Scientist: A phenylalanine on one strand of the target sits amid the antibody's aromatic side chains. The target is a CENP-V/GFA domain-containing protein from Rhodobacterales: MNSIVSGRCLCGASRYEFSNDVKFAIRCYCRDCQQISGGGHLPQIAVPSEAFSPRGNVKTYQTKSDAGNTVEVSFCGDCGSPLYKATSKMPDVKFLCAGSLAVDLVDEPFQKVFEDCRRVWDM

The starting antibody Fv is: VH: EVQLVESGGGVVQPGRSLRLSCAASGFTLDYVGLHWVRQAPGKGLEWVAVIWYYLDTKYYADSVKGRFTISRDNSKSTLYLQMNNLRAEDTAVYYCARHEFEPLEKTGRYRSTIDYWGQGTLVTVSS VL: QSVLTQPPSVSAAPGQKVTISCSGSSSLSGRIKISWYQQLPGTAPKLLIYDTEPANSGIPDRFSGSKSGTSATLGITGLQTGDEADYYCGTWDSRRSTQVFGGGTKLTVL

The two are predicted to dock like this:
């Protein structure tokens, strides 16, 4: 039985739990992920949707990817901290914002994607 | 259980092309990275290329960039290496290798490494 | 280009202990996980050790891994003639997005 891992927003009003079943880890440099994180990229871990349970004051913003897939970004309604994303392209997976995790599960590597969008000041 | 079987090696003249295949069984290609690693006779291991599961992101060693193309077909559980403009220094045994991502039992932290290798297929580039 | 440096060879008598070092360059930063591979004559490499843990329960207890800073060490005790092989260290270099191997160490059991 996999252990339970948790994450939370800055203020603590929004939380989540998931079964420790990380499918992969990415570091995304695309412009949307830059805007979501407020930085140069967004480190994310992917977990099964069925194993993921959010709670608290979570709000969702829905948008479209360039390919037309629905993308949902979920964040704390009180403090704005980004928590996780979903995409209609991969409905069985939630992408957790790695900075919201209570513990580190993945040291390296986070697979880099969209590196051609990387800002000159980012690493 | 896990098996990786390379094929397509042989003797070929410089400047020619060759396509290697790696048939995977005992696991699905979902969520794994797949590498080609080569070993010249009497020499050490030299990494060639990787294809990652997310968006089929590909990376190549400088020595093969522009000449080799890695690809995969998940429906056939097969990894490929298209080798163009072959040179004598490309002579080697070519291994395919799985890059697995799994939790360590004691800590729950994730191990990410090459964990399984095929038997290799020999490519000889000779006039 | 990242470099992992290994001694080209080591030797010891049956029953003795040997260590094989793997040193990273300054371009490999401090949280690097080193894997160790055994390549018996005429065979493919096999994962022995990840970081400091055996790859699986089938790995004999006499194989061990340790690390300090950017350096890793493979330890083999109770040497057997069947341990005669080439040993490689390797890691994923996330900054360059490349897989790196050391040059290999030939273990001779005399």
């Amino acid at each position: 039985m996999n252990s339970i891992v948790s994450g939370r927003c800055l203020c603590g009003a929004s939380r989540y739990e998931f079964s420790n079943d990380v499918k992969f880890a990415i570091r995304c440099y695309c412009r949307d992920c830059q805007q979501i994180s407020g930085g140069g990229h967004l480190p994310q871990i992917a977990v099964p949707s069925e194993a993921f349970s959010p709670r608290g004051n979570v709000k969702t913003y829905q948008t479209k990817s360039d390919a037309g897939n629905t993308v949902e970004v979920s964040f704390c309604g009180d403090c704005g901290s980004p928590l996780y994303k979903a995409t209609s392209k991969m409905p069985d997976v939630k992408f957790l914002c790695a900075g919201s995790l209570a513990v580190d599960l993945v040291d390296e590597p986070f697979q880099k994607v969209f590196e051609d969008c990387r800002r000159v000041w980012d690493m | 259980e896990v098996q990786l079987v390379e094929s397509g090696g042989g003797v070929v003249q410089p400047g020619r092309s060759l396509r290697l295949s790696c048939a995977a069984s005992g696991f699905t290609l979902d969520y794994v990275g797949l590498h080609w690693v080569r070993q010249a006779p009497g020499k050490g291991l030299e990494w060639v290329a990787v294809i990652w599961y997310y968006l089929d992101t590909k990376y190549y060693a400088d020595s093969v960039k522009g000449r080799f193309t890695i690809s995969r077909d998940n429906s056939k559980s097969t990894l490929y290496l298209q080798m163009n403009n072959l040179r004598a220094e490309d002579t080697a045994v070519y291994y395919c290798a799985r890059h697995e991502f799994e939790p360590l039992e004691k800590t729950g932290r994730y191990r990410s490494t090459i964990d399984y290798w095929g038997q290799g297929t020999l490519v000889t580039v000779s006039s | 280009q990242s470099v992992l440096t290994q001694p080209p060879s080591v030797s010891a008598a049956p029953g003795q202990k040997v260590t094989i070092s793997c040193s990273g360059s300054s371009s490999l930063s401090g949280r690097i996980k080193i894997s160790w591979y055994q390549q018996l004559p005429g065979t493919a490499p096999k994962l022995l050790i990840y970081d400091t843990e055996p790859a699986n329960s089938g790995i004999p207890d006499r194989f061990s891994g340790s690390k300090s800073g950017t350096s890793a060490t493979l330890g083999i005790t109770g040497l057997q003639t069947g341990d005669e092989a080439d040993y490689y260290c390797g890691t994923w270099d996330s900054r360059r997005s490349t897989q790196v191997f050391g040059g290999g160490t030939k273990l001779t059991v005399l």

Colleague: That is Phe24, which meets VH Tyr31, Tyr53, Tyr54 and Phe101. Residues without a VH or VL label are the target's, and numbering is sequential along each chain. All structures and binding effects here are computed, not measured.

Scientist: Is VH W52R+Y110H expected to enhance or reduce affinity?

Colleague: It is expected to reduce it greatly. VH Tyr110 lies against loop residues Val22, Leu105 and Val106 and hydrogen-bonds to Asn20. The smaller histidine loses the Asn20 bonds and the Leu105 packing, while VH Arg52 adds a bond to Gln111. Poorer coverage of these loops is a plausible cause, though the arginine could contribute.

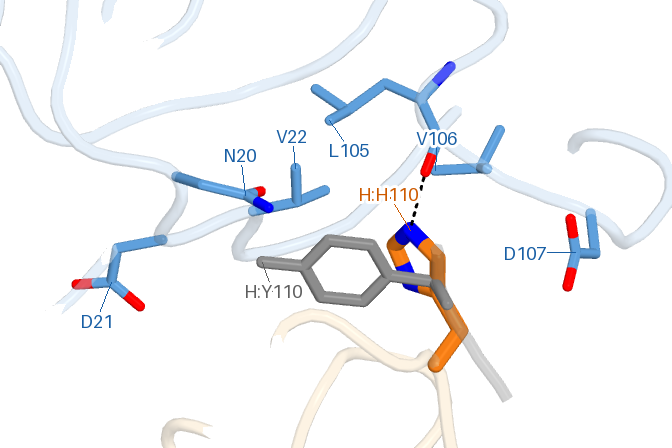
VH Y110H near Asn20, Val22, Leu105 and Val106, with the old side chain gray, the new one orange and target residues blue. Only one of the repeated predictions is pictured each time, with dashes for its possible hydrogen bonds; only those that persist from model to model count as bonds in the text.

Scientist: Does VH F101L+R109Q reduce affinity?

Colleague: No, predicted affinity seems steady. VH Leu101 gives up Lys23 but keeps the hydrophobic partners Val22, Phe24 and Val106. VH Gln109 loses the Asp107 salt bridge, still bonds to the Asp104 backbone and picks up Leu105. The starting design remains the current lead.

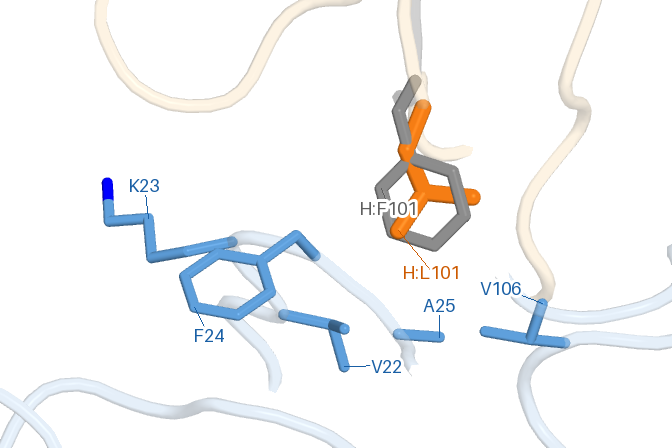
VH F101L beside Val22, Phe24 and Val106.

Scientist: Is binding better after VH F101Y+Y110W, or not?

Colleague: Better, yes, by prediction, and both substitutions carry forward. The new hydroxyl of VH Tyr101 reaches the Pro109 backbone. VH Trp110 spreads its larger ring over Asn20 and Asp21 as well as Val22, Leu105 and Val106, and adds a backbone bond to Asp107. Nearby, VH Trp52 and His99 settle against Pro109, and Asp107 trades its VL Lys33 salt bridge for a bond to VL Tyr50. Broader packing probably helps, but neither substitution is isolated.

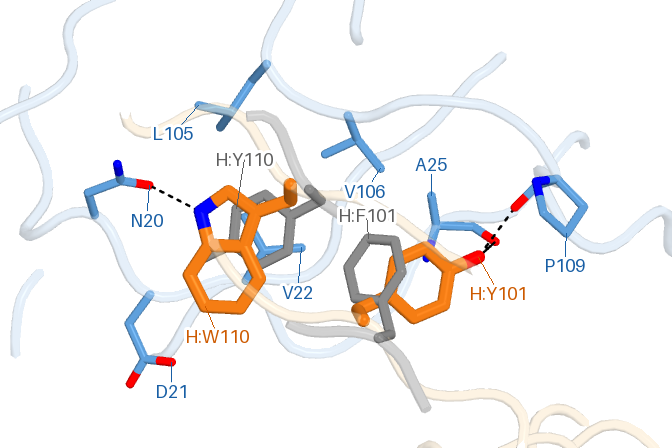
VH F101Y+Y110W among Asn20, Val22, Leu105, Val106 and Pro109.

Scientist: Say what VH Y31H+Y54D does to the interaction.

Colleague: It loosens the modelled interaction considerably. VH Tyr54 fills a hydrophobic patch formed by Phe24, Ile26, Met90, Phe95 and Val113. Of these, aspartate keeps only Phe24, and a short, charged group suits that surface poorly. VH His31 loses Phe24, the pose shifts, and VH Leu55 leaves Val113 and Phe114.

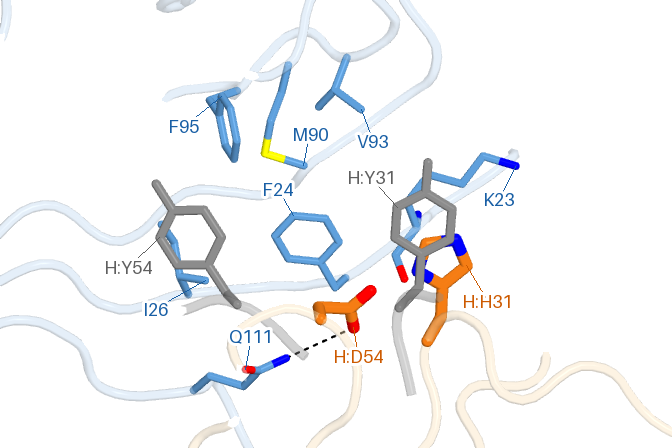
VH Y31H+Y54D near Lys23, Phe24, Ile26, Met90 and Phe95.

Scientist: Compared with the current lead, does VH Y54W+Y101L improve binding?

Colleague: No, predicted binding declines sharply. This variant cannot be placed reliably on the target, so contacts offer no explanation. Tryptophan may be too bulky for the space VH Tyr54 occupies, but that is conjecture.

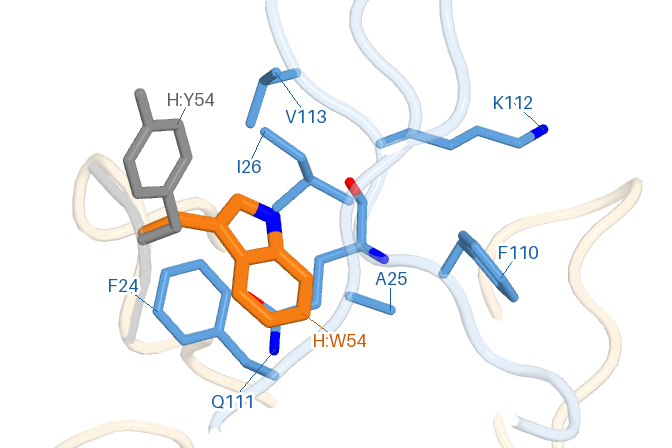
VH Y54W, laid onto the earlier design's pose, near Phe24, Ile26 and Val113.

Scientist: Does VH G108A with VL Y50R+S94R+S97L bind more tightly or more loosely?

Colleague: Much more loosely, the prediction says. VL Arg50 loses the tyrosine's bond to Asp107, and VL Arg94 loses the serine's bonds to Glu108 and Lys112. VH Ala108 keeps its backbone bond to Asn20, and VL Leu97 gains packing against Lys112. Positive charge near this acidic loop apparently cannot replace well-placed hydrogen bonds.

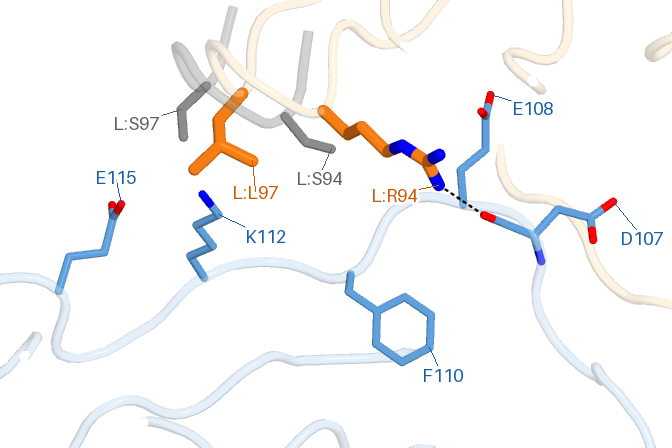
VL S94R+S97L near Asp107, Glu108, Lys112 and Glu115.

Scientist: Is VH Y31H+H99Y with VL R95L+S97R expected to enhance or reduce affinity?

Colleague: A large reduction is expected. VH His31 gains Met90 and Asp92, and VL Arg97 forms a salt bridge with Glu115. However, VH Tyr59 loses its own Glu115 bond, VH Tyr99 only grazes Pro109, and VL Leu95 and Ser94 lose their links to Lys112. The losses seem to outweigh the gains.

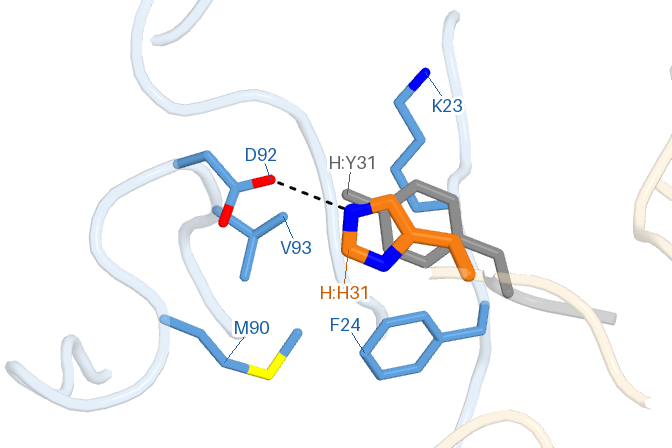
VH Y31H beside Lys23, Phe24, Met90 and Asp92.

Scientist: Does VH P103K with VL G30S reduce affinity?

Colleague: No, computed affinity increases, making this the current lead. VH Lys103 reaches a hydrogen bond with Asn2, where proline had no lasting contact. VL position 30 stays clear of the target. The new bond is the visible gain, though either substitution might alter loop flexibility.

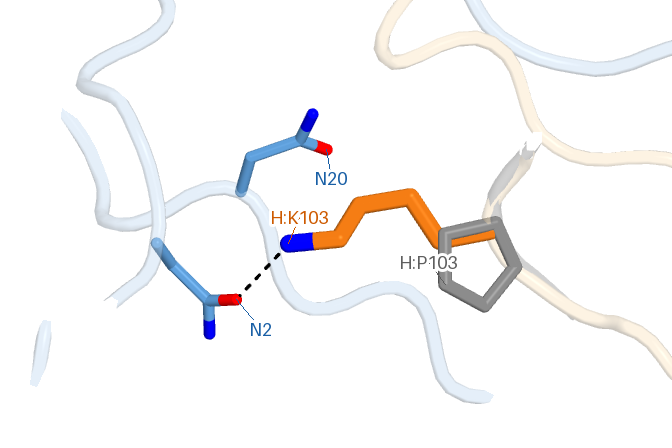
VH P103K near Asn2 and Asn20.

Scientist: Is binding better after VH Y31Q+Y59T+Y101L+K103S?

Colleague: No, it is predicted to be far worse. VH Gln31 loses Phe24, VH Thr59 cannot reach Lys112 or Glu115, VH Leu101 retains only Phe24, and VH Ser103 drops Asn2. Shorter side chains thin the interface in several places, so none takes the blame alone.

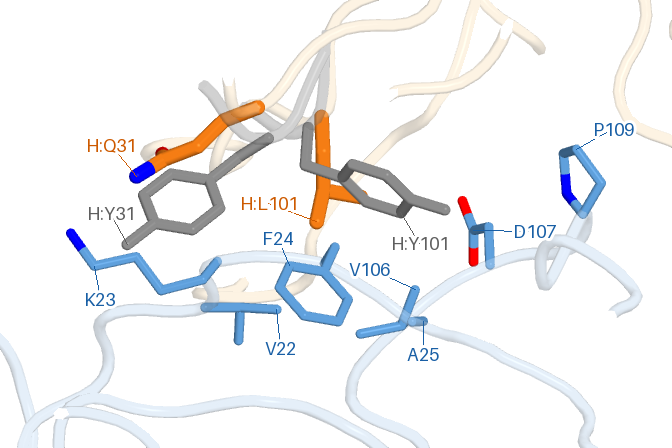
VH Y31Q+Y101L near Lys23, Phe24, Val106 and Pro109.

Scientist: What does VH Y101V+S112P do to the interaction?

Colleague: It loosens it markedly in the prediction. VH Val101 touches Val22 but loses Phe24, Ala25, Val106 and the Pro109 bond. VH Pro112 rests against Asp107, while VH Trp52 and His99 come off Pro109. Valine may be too short, and proline may distort CDR-H3.

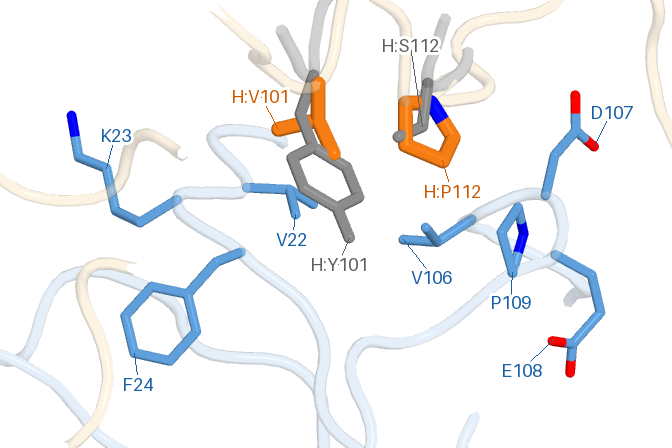
VH Y101V+S112P near Val22, Phe24, Asp107 and Pro109.

Scientist: Against the current lead, does VH Y53F+Y59W improve binding?

Colleague: No, modelled binding falls steeply. VH Phe53 keeps the tyrosine's packing against Phe24 and Met90. VH Trp59 leans on Gln111 but loses the bonds to Glu115 and the Lys112 backbone, and packing around Pro109 thins again. That makes VH position 59 the likelier cause.

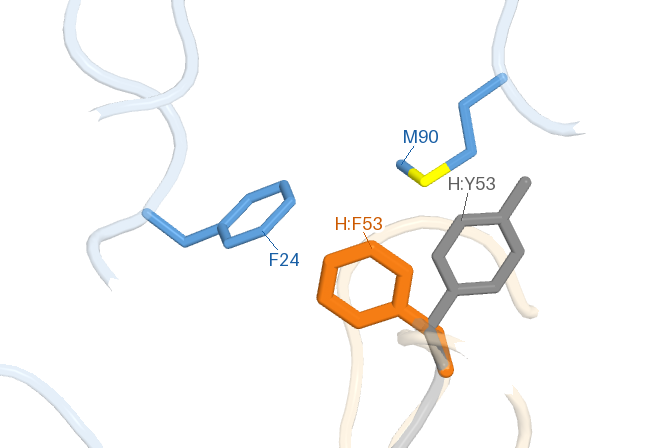
VH Y53F beside Phe24 and Met90, with the old binder laid onto the new pose.

Scientist: Does VH E100P+Y101L with VL I32T+R96L bind more tightly or more loosely?

Colleague: More tightly, as predicted, and it becomes the current lead. The contacts do not explain why. VH Leu101 keeps Phe24 and Val106 but loses Ala25 and the Pro109 bond, and the other positions have no stable target contact before or after. Loop shape may matter. Evidently leucine is acceptable here, which suggests its companions contributed to the earlier losses.

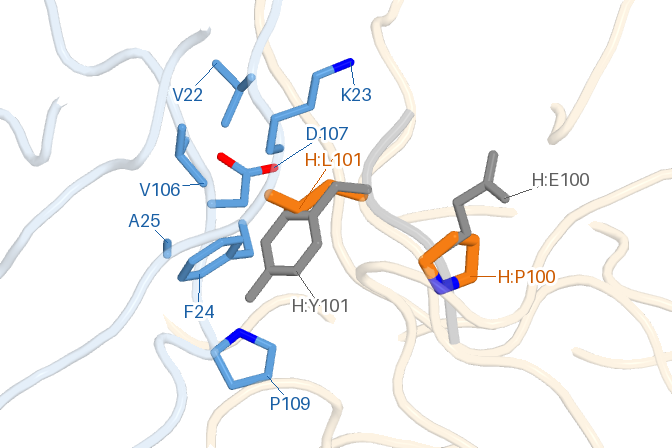
VH E100P+Y101L near Phe24, Ala25, Val106 and Pro109.

Scientist: Is VH T57S+Y59F+G108Y with VL Y50F expected to enhance or reduce affinity?

Colleague: It is expected to reduce it. Lacking hydroxyls, VH Phe59 and VL Phe50 lose the bonds to Glu115 and Asp107, and VH Ser57 misses Gln111. VH Tyr108 adds packing against Val103, apparently too little to compensate.

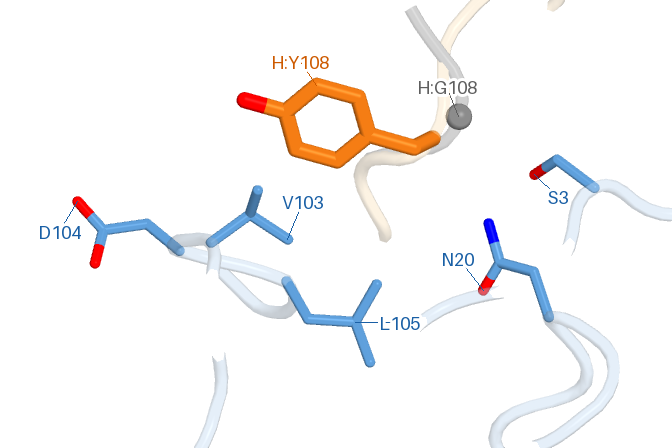
VH G108Y near Asn20, Val103 and Leu105.

Scientist: Does VH Y31Q+Y54L+H99L+R109G reduce affinity?

Colleague: Yes, predicted affinity decreases. VH Leu54 keeps Phe24 and Gln111 but loses Ile26, Met90, Phe95 and Val113, so hydrophobicity alone seems insufficient. The cost may be shared, since VH Gln31 leaves Lys23 and Phe24, VH Leu99 leaves Pro109, and VH Gly109 gives up Asp104 and Asp107.

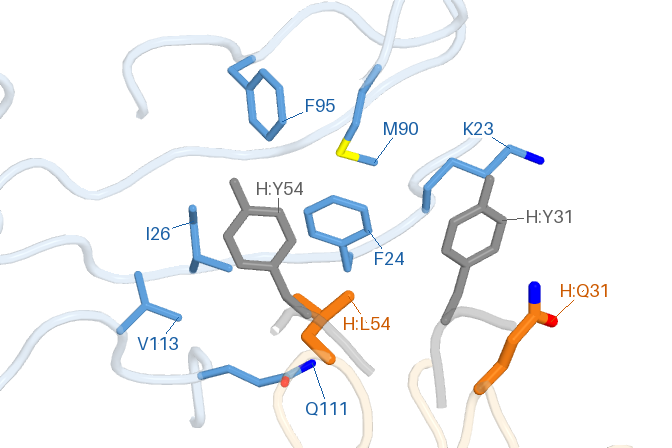
VH Y31Q+Y54L near Phe24, Ile26, Met90, Phe95 and Val113.

Scientist: Which design comes out best overall?

Colleague: The one carrying VH E100P+F101L+P103K+Y110W and VL G30S+I32T+R96L. It is predicted to bind far better than the start, with a confidently modelled interface: VH: EVQLVESGGGVVQPGRSLRLSCAASGFTLDYVGLHWVRQAPGKGLEWVAVIWYYLDTKYYADSVKGRFTISRDNSKSTLYLQMNNLRAEDTAVYYCARHPLEKLEKTGRWRSTIDYWGQGTLVTVSS VL: QSVLTQPPSVSAAPGQKVTISCSGSSSLSSRTKISWYQQLPGTAPKLLIYDTEPANSGIPDRFSGSKSGTSATLGITGLQTGDEADYYCGTWDSRLSTQVFGGGTKLTVL

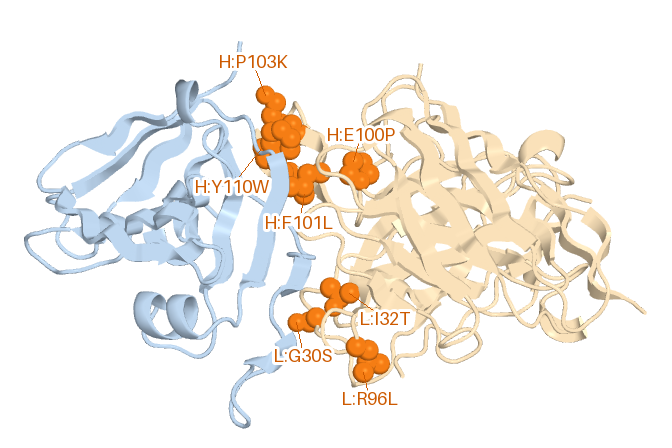
The final complex, with the target pale blue, the binder pale orange and side chains that differ from the start as orange spheres.

Scientist: So what does this target want from a binder?

Colleague: The predictions favor aromatic cover for its hydrophobic surfaces: tyrosine at VH 54 for the patch around Phe24 and Phe95, tyrosine at VH 31 alongside, and tryptophan at VH 110 across Val22, Leu105 and Val106. VH 101 accepts leucine or an aromatic ring that reaches Phe24 and Val106, while VH Trp52, VH His99 and VL Trp92 enclose Pro109.

Around that core they favor hydrogen bonds from VH Tyr59 to Glu115, VH Thr57 to Gln111, VH Lys103 to Asn2 and VL Tyr50 to Asp107. They disfavor variants that replace VH Tyr54, shrink VH 110, remove those polar bonds or put arginine at VL 50, 94 or 97. Because every variant combines substitutions, each single-position preference remains an inference.